Mutating a nanobody against a Bacteriovoracales carrier domain-containing protein

Target: MSSSLDIFKRIITDTEDIFIRIPITEIAGKEKLNDDLGIDSLGKVNLFYEISDELETGDDEDVAVSWSTVDDVLRYIDENKS

Starting nanobody: QVQLVESGGGLVRTGGSLRLSCAASGSTGPILAFKWYRQAPGLQREWIATIFRRGGTKYASSVEGRFTGSRENEETVYLYLNNLEPEDTAVYYCEVIIRGGSRRYWGQGTQVTVSS

Co-folded model of the target and the binder:
């Protein structure tokens, strides 16, 4: 079974247009999406829809507005993976 | 490059119905979601519906219960507008979210006019 961190890293790796500022192997969870990874507001929306496709969820993208760290995203993935 | 064509708008009386469609072409990857927006004169563009690749739908509270989105195929969705009110008068726009997308893509819009 894949951990939420493994799922997150796979999505980042499989999405050619997502660029992050640090090596993917260094992501542990406390990194800030914008300041550390370079994922801005548009990037968070795109990330939300990639996760929604992976997990087959139908939540409102406003869920992602509050995401500031990788851990915030991992919590969402944990809550929605089946 | 991606092109979006909205269609199906028109003039209807209060209580009427319309079916809007959005057709996307030129996508280089899966379309993860289609989003519908509308913009009335002098107002900001308002999100109204999302139709997810795998069938989920989400609606703004202003239209929930009256509007229904459905997916025809990978590149085409419909938005059924029922029980239309004059306040629904707007240009309706479609946006697509493409896997790995770094740009937002919009069509030219389709006008819906609801007369009293």

The site takes in the target's helical residues Leu42, Asn46, Tyr49, Glu50, Ser52, Asp53, Glu54 and Glu61, with loop residues Asp17 and Glu56 to Asp60. Numbering is sequential along each chain, not by an antibody scheme. All structures and binding outcomes here come from computation, not experiment. Each mutant is compared with the baseline, the best design so far, initially a nanobody that the model cannot place reliably.

1. Isoleucine in place of Ala33, in CDR1, is predicted to improve binding. A defined complex emerges, with the new side chain against the target's Tyr49, plausibly giving that ring a hydrophobic partner that alanine is too short to supply. This becomes the baseline.

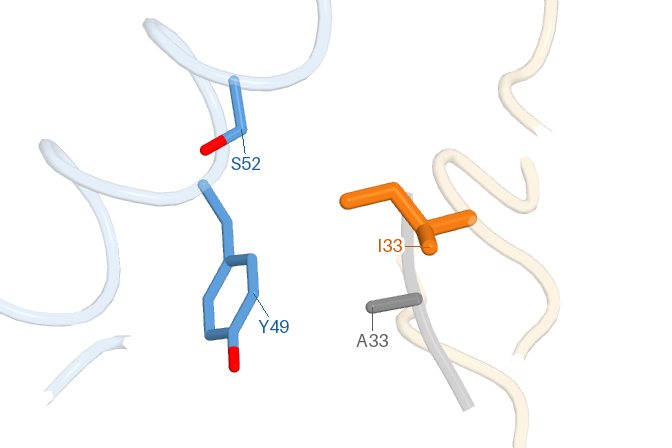
Ala33 to isoleucine near target Tyr49 and Ser52, with the old side chain gray, the new orange and target residues blue. Dashes in these pictures mark polar contacts in a single prediction; a bond that most other predictions lack is treated as absent in the text.

2. With aspartate in place of Gly100, in CDR3, computed binding goes down. The glycine grazes the target's Asp17 and Asn46, whereas the mutant has no reliable placement. Charge repulsion from Asp17 or lost backbone freedom could be responsible. Glycine stays.

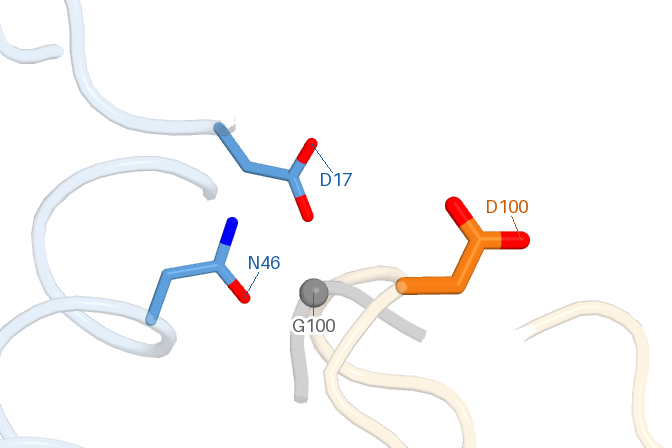
Gly100 to aspartate, with target Asp17 and Asn46.

3. Threonine in place of Arg53, in CDR2, is predicted to improve binding greatly. A salt bridge to the target's Asp53 gives way to hydrogen bonds, one through the threonine's backbone. The nanobody's Ile33 and Phe52 now reach that aspartate too, and Phe52 gains target Ser52, suggesting that the shorter residue lets the loops sit closer. Threonine is carried forward.

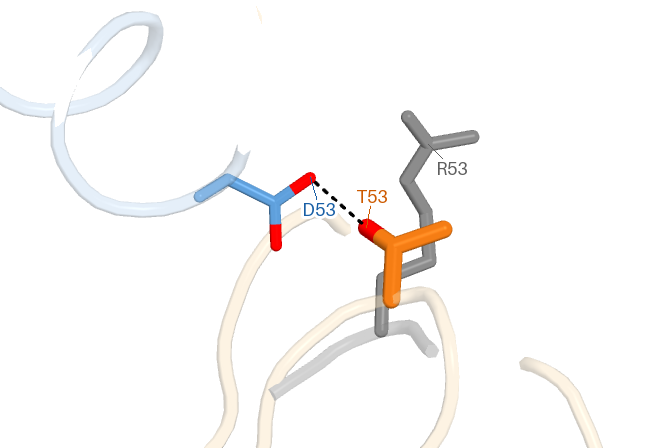
Arg53 to threonine, with target Asp53.

4. Valine in place of Ile33 sends computed binding sharply down. One carbon shorter, it still touches the target's Asp53 but misses Tyr49, and the nanobody's Lys58 leaves target Glu56. As with alanine, reach seems to be the problem, and isoleucine stays.

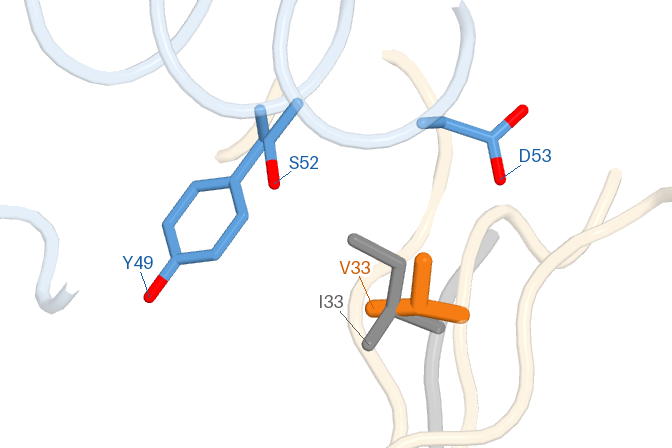
Ile33 to valine, with target Tyr49, Ser52 and Asp53.

5. Valine in place of Phe52, methionine in place of Arg99 and aspartate in place of Ser102 are together predicted to impair binding severely. No credible complex remains. The mutant gives up a ring lying against target Ser52, Asp53, Glu56 and Thr57, removes a salt bridge to Glu50 and brings negative charge to an acidic surface. Any of these could contribute, and none is kept.

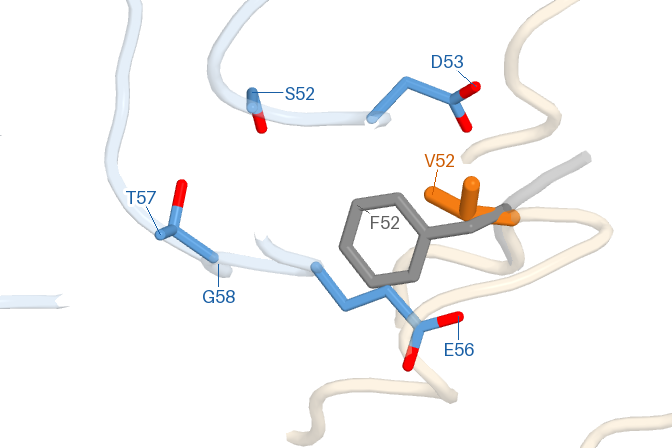
Phe52 to valine, overlaid on the baseline pose, with target Ser52, Asp53 and Glu56 to Gly58.

6. Histidine in place of Phe52, on its own, leaves computed binding about level. The new ring keeps most of the packing and hydrogen-bonds to the target's Asp53 and Thr57 backbone. Elsewhere, the nanobody's Gly56 and Arg104 gain polar contacts while Lys58 loses one. The gains may only repay the cost of taking polar groups out of water. The baseline stands.

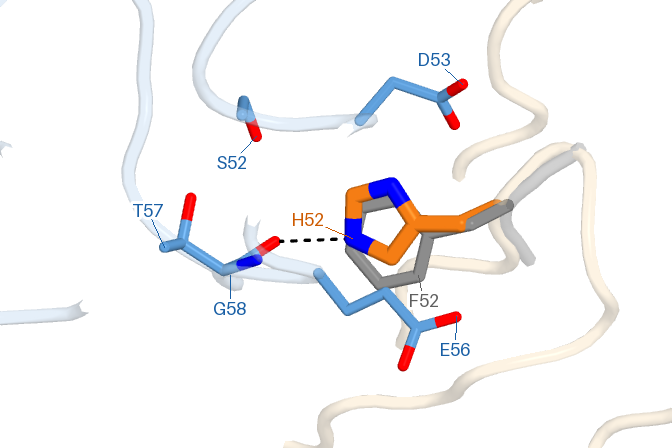
Phe52 to histidine, with target Ser52, Asp53 and Glu56 to Gly58.

7. Asparagine in place of Arg99, in CDR3, is predicted to impair binding. Arginine lies along the target's Glu50 and forms a salt bridge with it, while the short, neutral amide only brushes Glu50 and Thr15 to Asp17. Lys58 again leaves target Glu56. Length and charge probably both matter, and arginine remains.

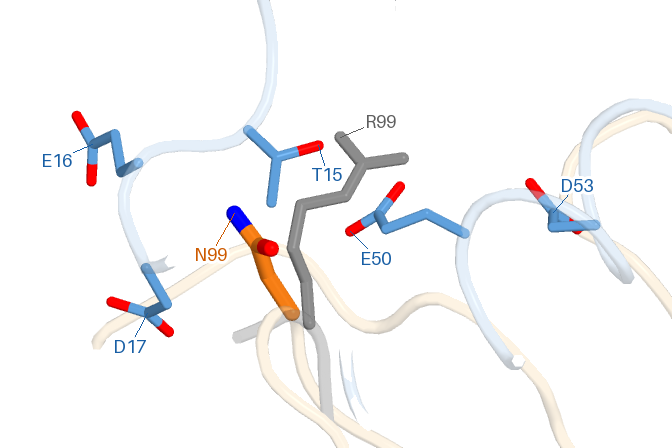
Arg99 to asparagine, with target Thr15 to Asp17, Glu50 and Asp53.

8. With valine in place of Leu32, arginine in place of Phe52 and asparagine in place of Arg54, computed binding falls steeply. The model can no longer place the nanobody. Leu32 covers target Tyr49, Glu50 and Asp53 in the baseline, Phe52 supplies its ring, and Arg54 hydrogen-bonds to the Glu54 backbone. With all three disturbed, the cause cannot be assigned, and the set is dropped.

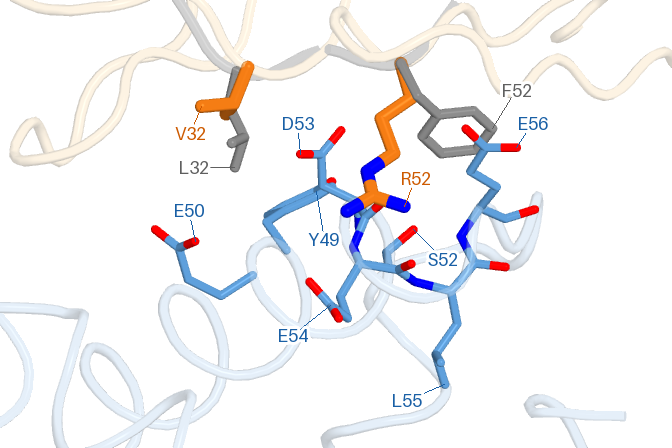
Phe52 to arginine and Leu32 to valine, overlaid on the baseline pose, with target Tyr49, Glu50 and Ser52 to Glu56.

9. Leucine in place of Arg54, alanine in place of Gly56 and aspartate in place of Gly100 are predicted to impair binding heavily. The nanobody adopts another pose, with Ala56, whose predecessor skimmed target Glu56, now against Leu42. Hydrogen bonds from Arg54 to target Glu54 and from Gly100's backbone to Asn46 disappear. Asp100 was unfavorable alone, but its share here is unknown. The baseline holds.

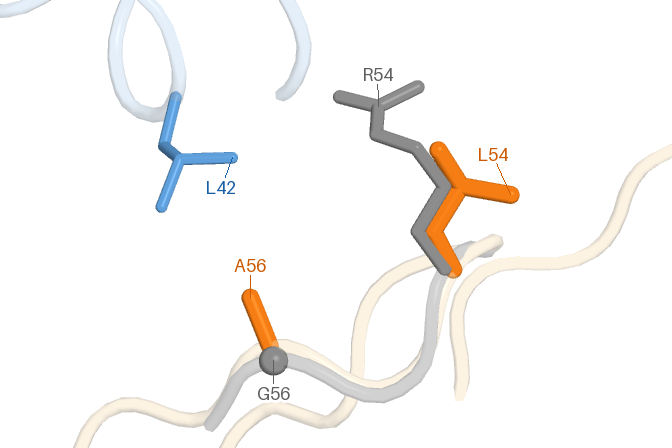
Arg54 to leucine and Gly56 to alanine, with target Leu42 and the old binder overlaid on the new pose.

10. With phenylalanine in place of Leu32, histidine in place of Phe52 and arginine in place of Lys58, computed binding goes up. Phe32 covers the same target residues as leucine, and His52 repeats its hydrogen bonds. Arg58 adds contact with target Thr57 and a hydrogen bond to the Glu56 backbone, while the nanobody's Thr53 and Gly56 also gain contacts. Histidine alone was neutral, so the gain presumably needs at least one of its companions. All three enter the baseline.

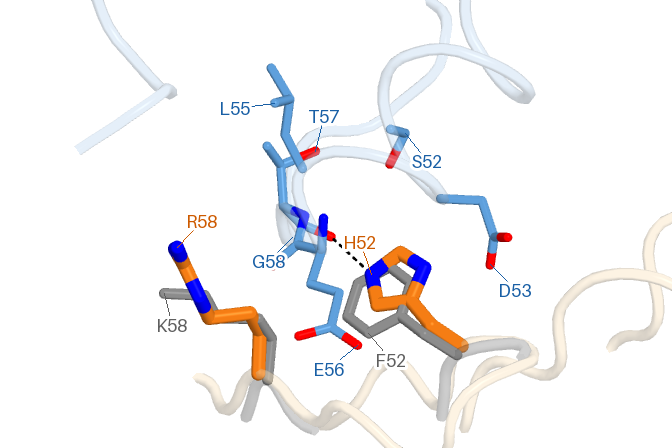
Phe52 to histidine and Lys58 to arginine, with target Ser52, Asp53 and Leu55 to Gly58.

11. Proline in place of Gly100 is predicted to impair binding drastically. The backbone hydrogen bond to the target's Asn46 goes, along with any dependable pose. Proline stiffens the chain and lacks an amide hydrogen; taken with the aspartate result, this suggests that the loop needs glycine's small size or flexibility. Glycine is retained.

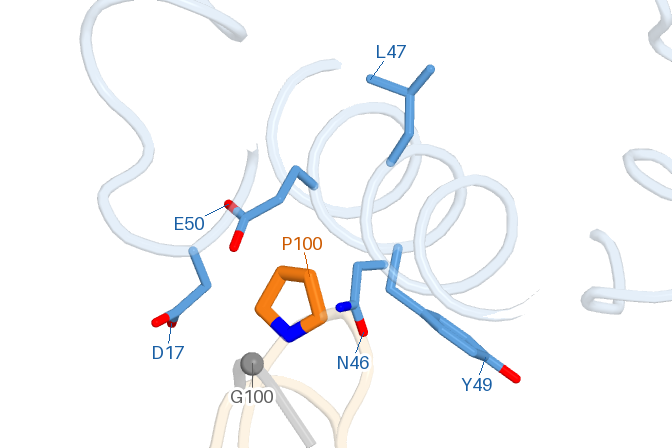
Gly100 to proline, overlaid on the baseline pose, with target Asp17, Asn46, Leu47, Tyr49 and Glu50.

12. Tryptophan in place of Phe32, proline in place of Ile33 and histidine in place of Ser102 drive computed binding far down. Trp32 extends to the target's Asn46 and His102 stays peripheral, but Pro33 loses target Asp53, and His52 no longer rests against Ser52 or Asp53. The central packing seems to loosen, though no one mutation can be blamed. All are discarded.

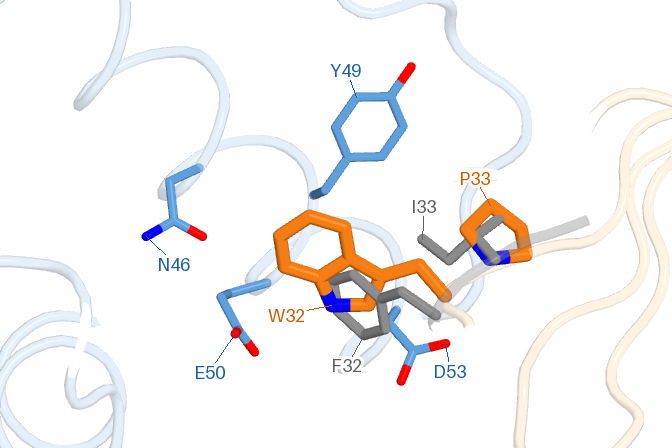
Phe32 to tryptophan and Ile33 to proline, with target Asn46, Tyr49, Glu50 and Asp53.

13. Tyrosine in place of Ser102, in CDR3, is predicted to impair binding. Serine just skirts the target's Leu42 and Asn46, whereas tyrosine lies against Asn46, Tyr49 and Glu50 and hydrogen-bonds to the last. However, Tyr49 loses its packing with the nanobody's Ile33 and its hydrogen bond with Lys35. The ring apparently displaces more valuable contacts, so serine stays.

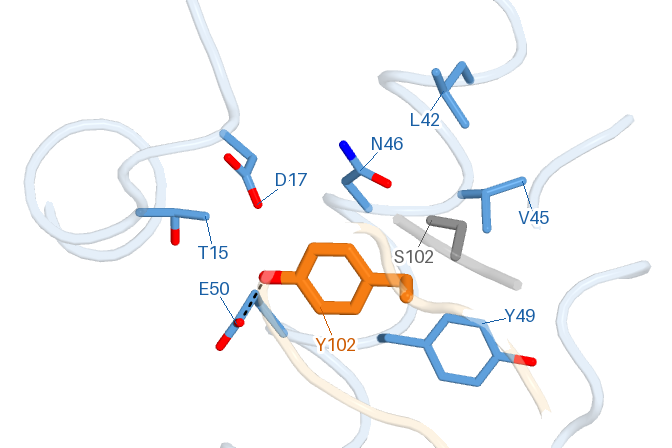
Ser102 to tyrosine, with target residues including Asn46, Tyr49 and Glu50.

14. With leucine in place of Arg54, alanine in place of Gly56 and proline in place of Gly101, computed binding drops a long way. The pose shifts, costing Arg54's hydrogen bond to target Glu54 and both its salt bridge and Gly56's backbone bond to target Glu56. Pro101 makes no lasting contact. The same CDR2 pair accompanied the earlier change of pose, which casts suspicion on it without isolating it. Nothing is carried forward.

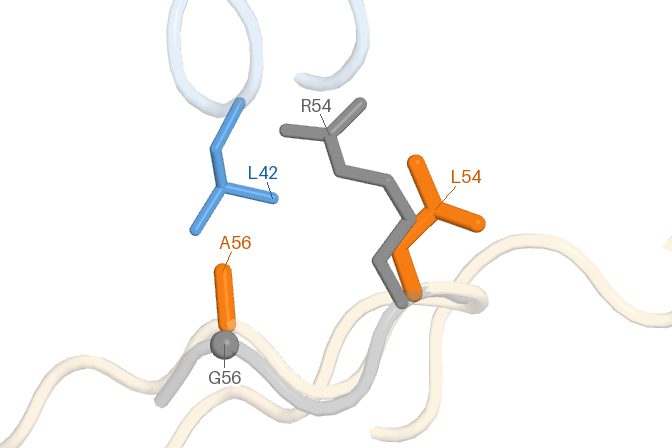
Arg54 to leucine and Gly56 to alanine, with target Leu42 and the old binder superposed on the new pose.

15. Arginine in place of Pro30, in CDR1, is predicted to improve binding. Proline has no persistent partner, while arginine reaches the target's Asp17 and forms a salt bridge. This probably helps by adding a charge pair at the rim without sacrificing a contact. It joins the baseline.

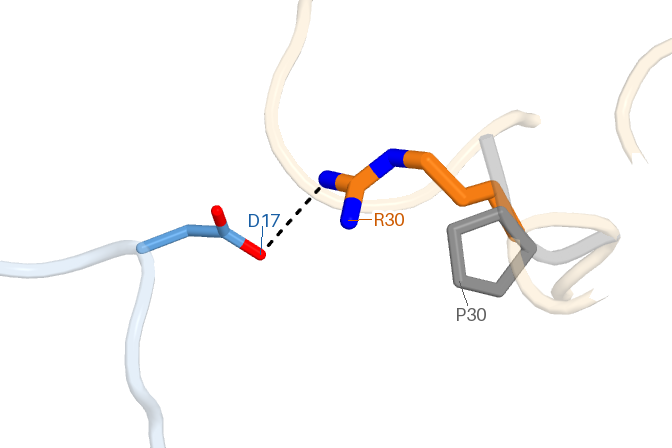
Pro30 to arginine, with target Asp17.

16. Lysine in place of Arg104, in CDR3, makes little difference to computed binding. A glancing contact with the target's Glu61 becomes a salt bridge, but the charge is the same, and an exposed pair may be worth little. Arginine is kept.

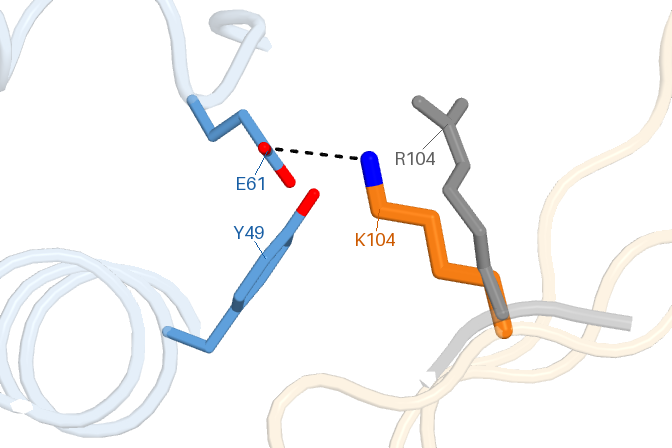
Arg104 to lysine, with target Tyr49 and Glu61.

17. Glutamine in place of Arg103 leaves computed binding essentially unchanged. Neither side chain engages the target consistently. The nanobody's Ser102 gains contact with target Leu42, while Gly101 loses a backbone hydrogen bond to Asn46, shifts that may offset each other. The baseline stays.

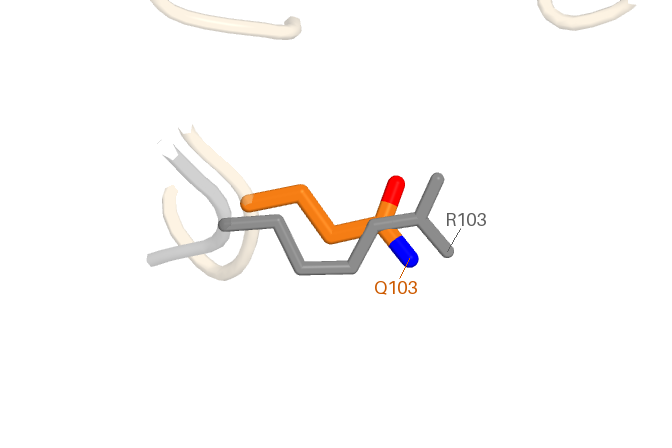
Arg103 to glutamine, with no target residue near enough to draw.

The best design is mutant 15, carrying Arg30, Phe32, Ile33, His52, Thr53 and Arg58. Its interface is modelled with confidence, and it is predicted to bind far better than the start.

Final nanobody: QVQLVESGGGLVRTGGSLRLSCAASGSTGRIFIFKWYRQAPGLQREWIATIHTRGGTRYASSVEGRFTGSRENEETVYLYLNNLEPEDTAVYYCEVIIRGGSRRYWGQGTQVTVSS

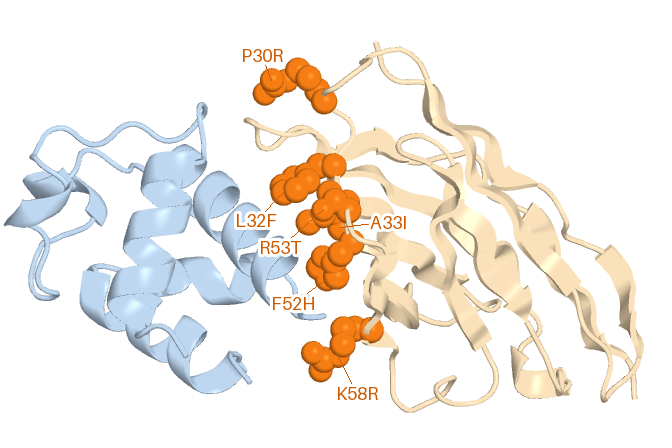
The final complex, with the target pale blue, the nanobody pale orange and side chains that differ from the start as orange spheres.

The predictions favor close packing around the target's Tyr49 and Asp53. On the nanobody, that means isoleucine at 33 rather than something shorter, a substantial hydrophobic residue at 32, a ring at 52 and a compact hydrogen-bonding threonine at 53. Lys35 and Ile97 complete the enclosure of Tyr49, while Trp47 and Arg58 meet the loop at target Gly58.

Around this core, the predictions favor positive side chains that reach target carboxylates: Arg30 to Asp17, Lys35 to Asp60, Arg54 to Glu56 and Arg99 to Glu50. Charge alone is not enough, as threonine's advantage over arginine at 53 shows, and the swaps at 103 and 104 matter little. They argue against aspartate or proline at 100, a bulky tyrosine at 102 and, less certainly, replacing Arg54 and Gly56 together with hydrophobic residues.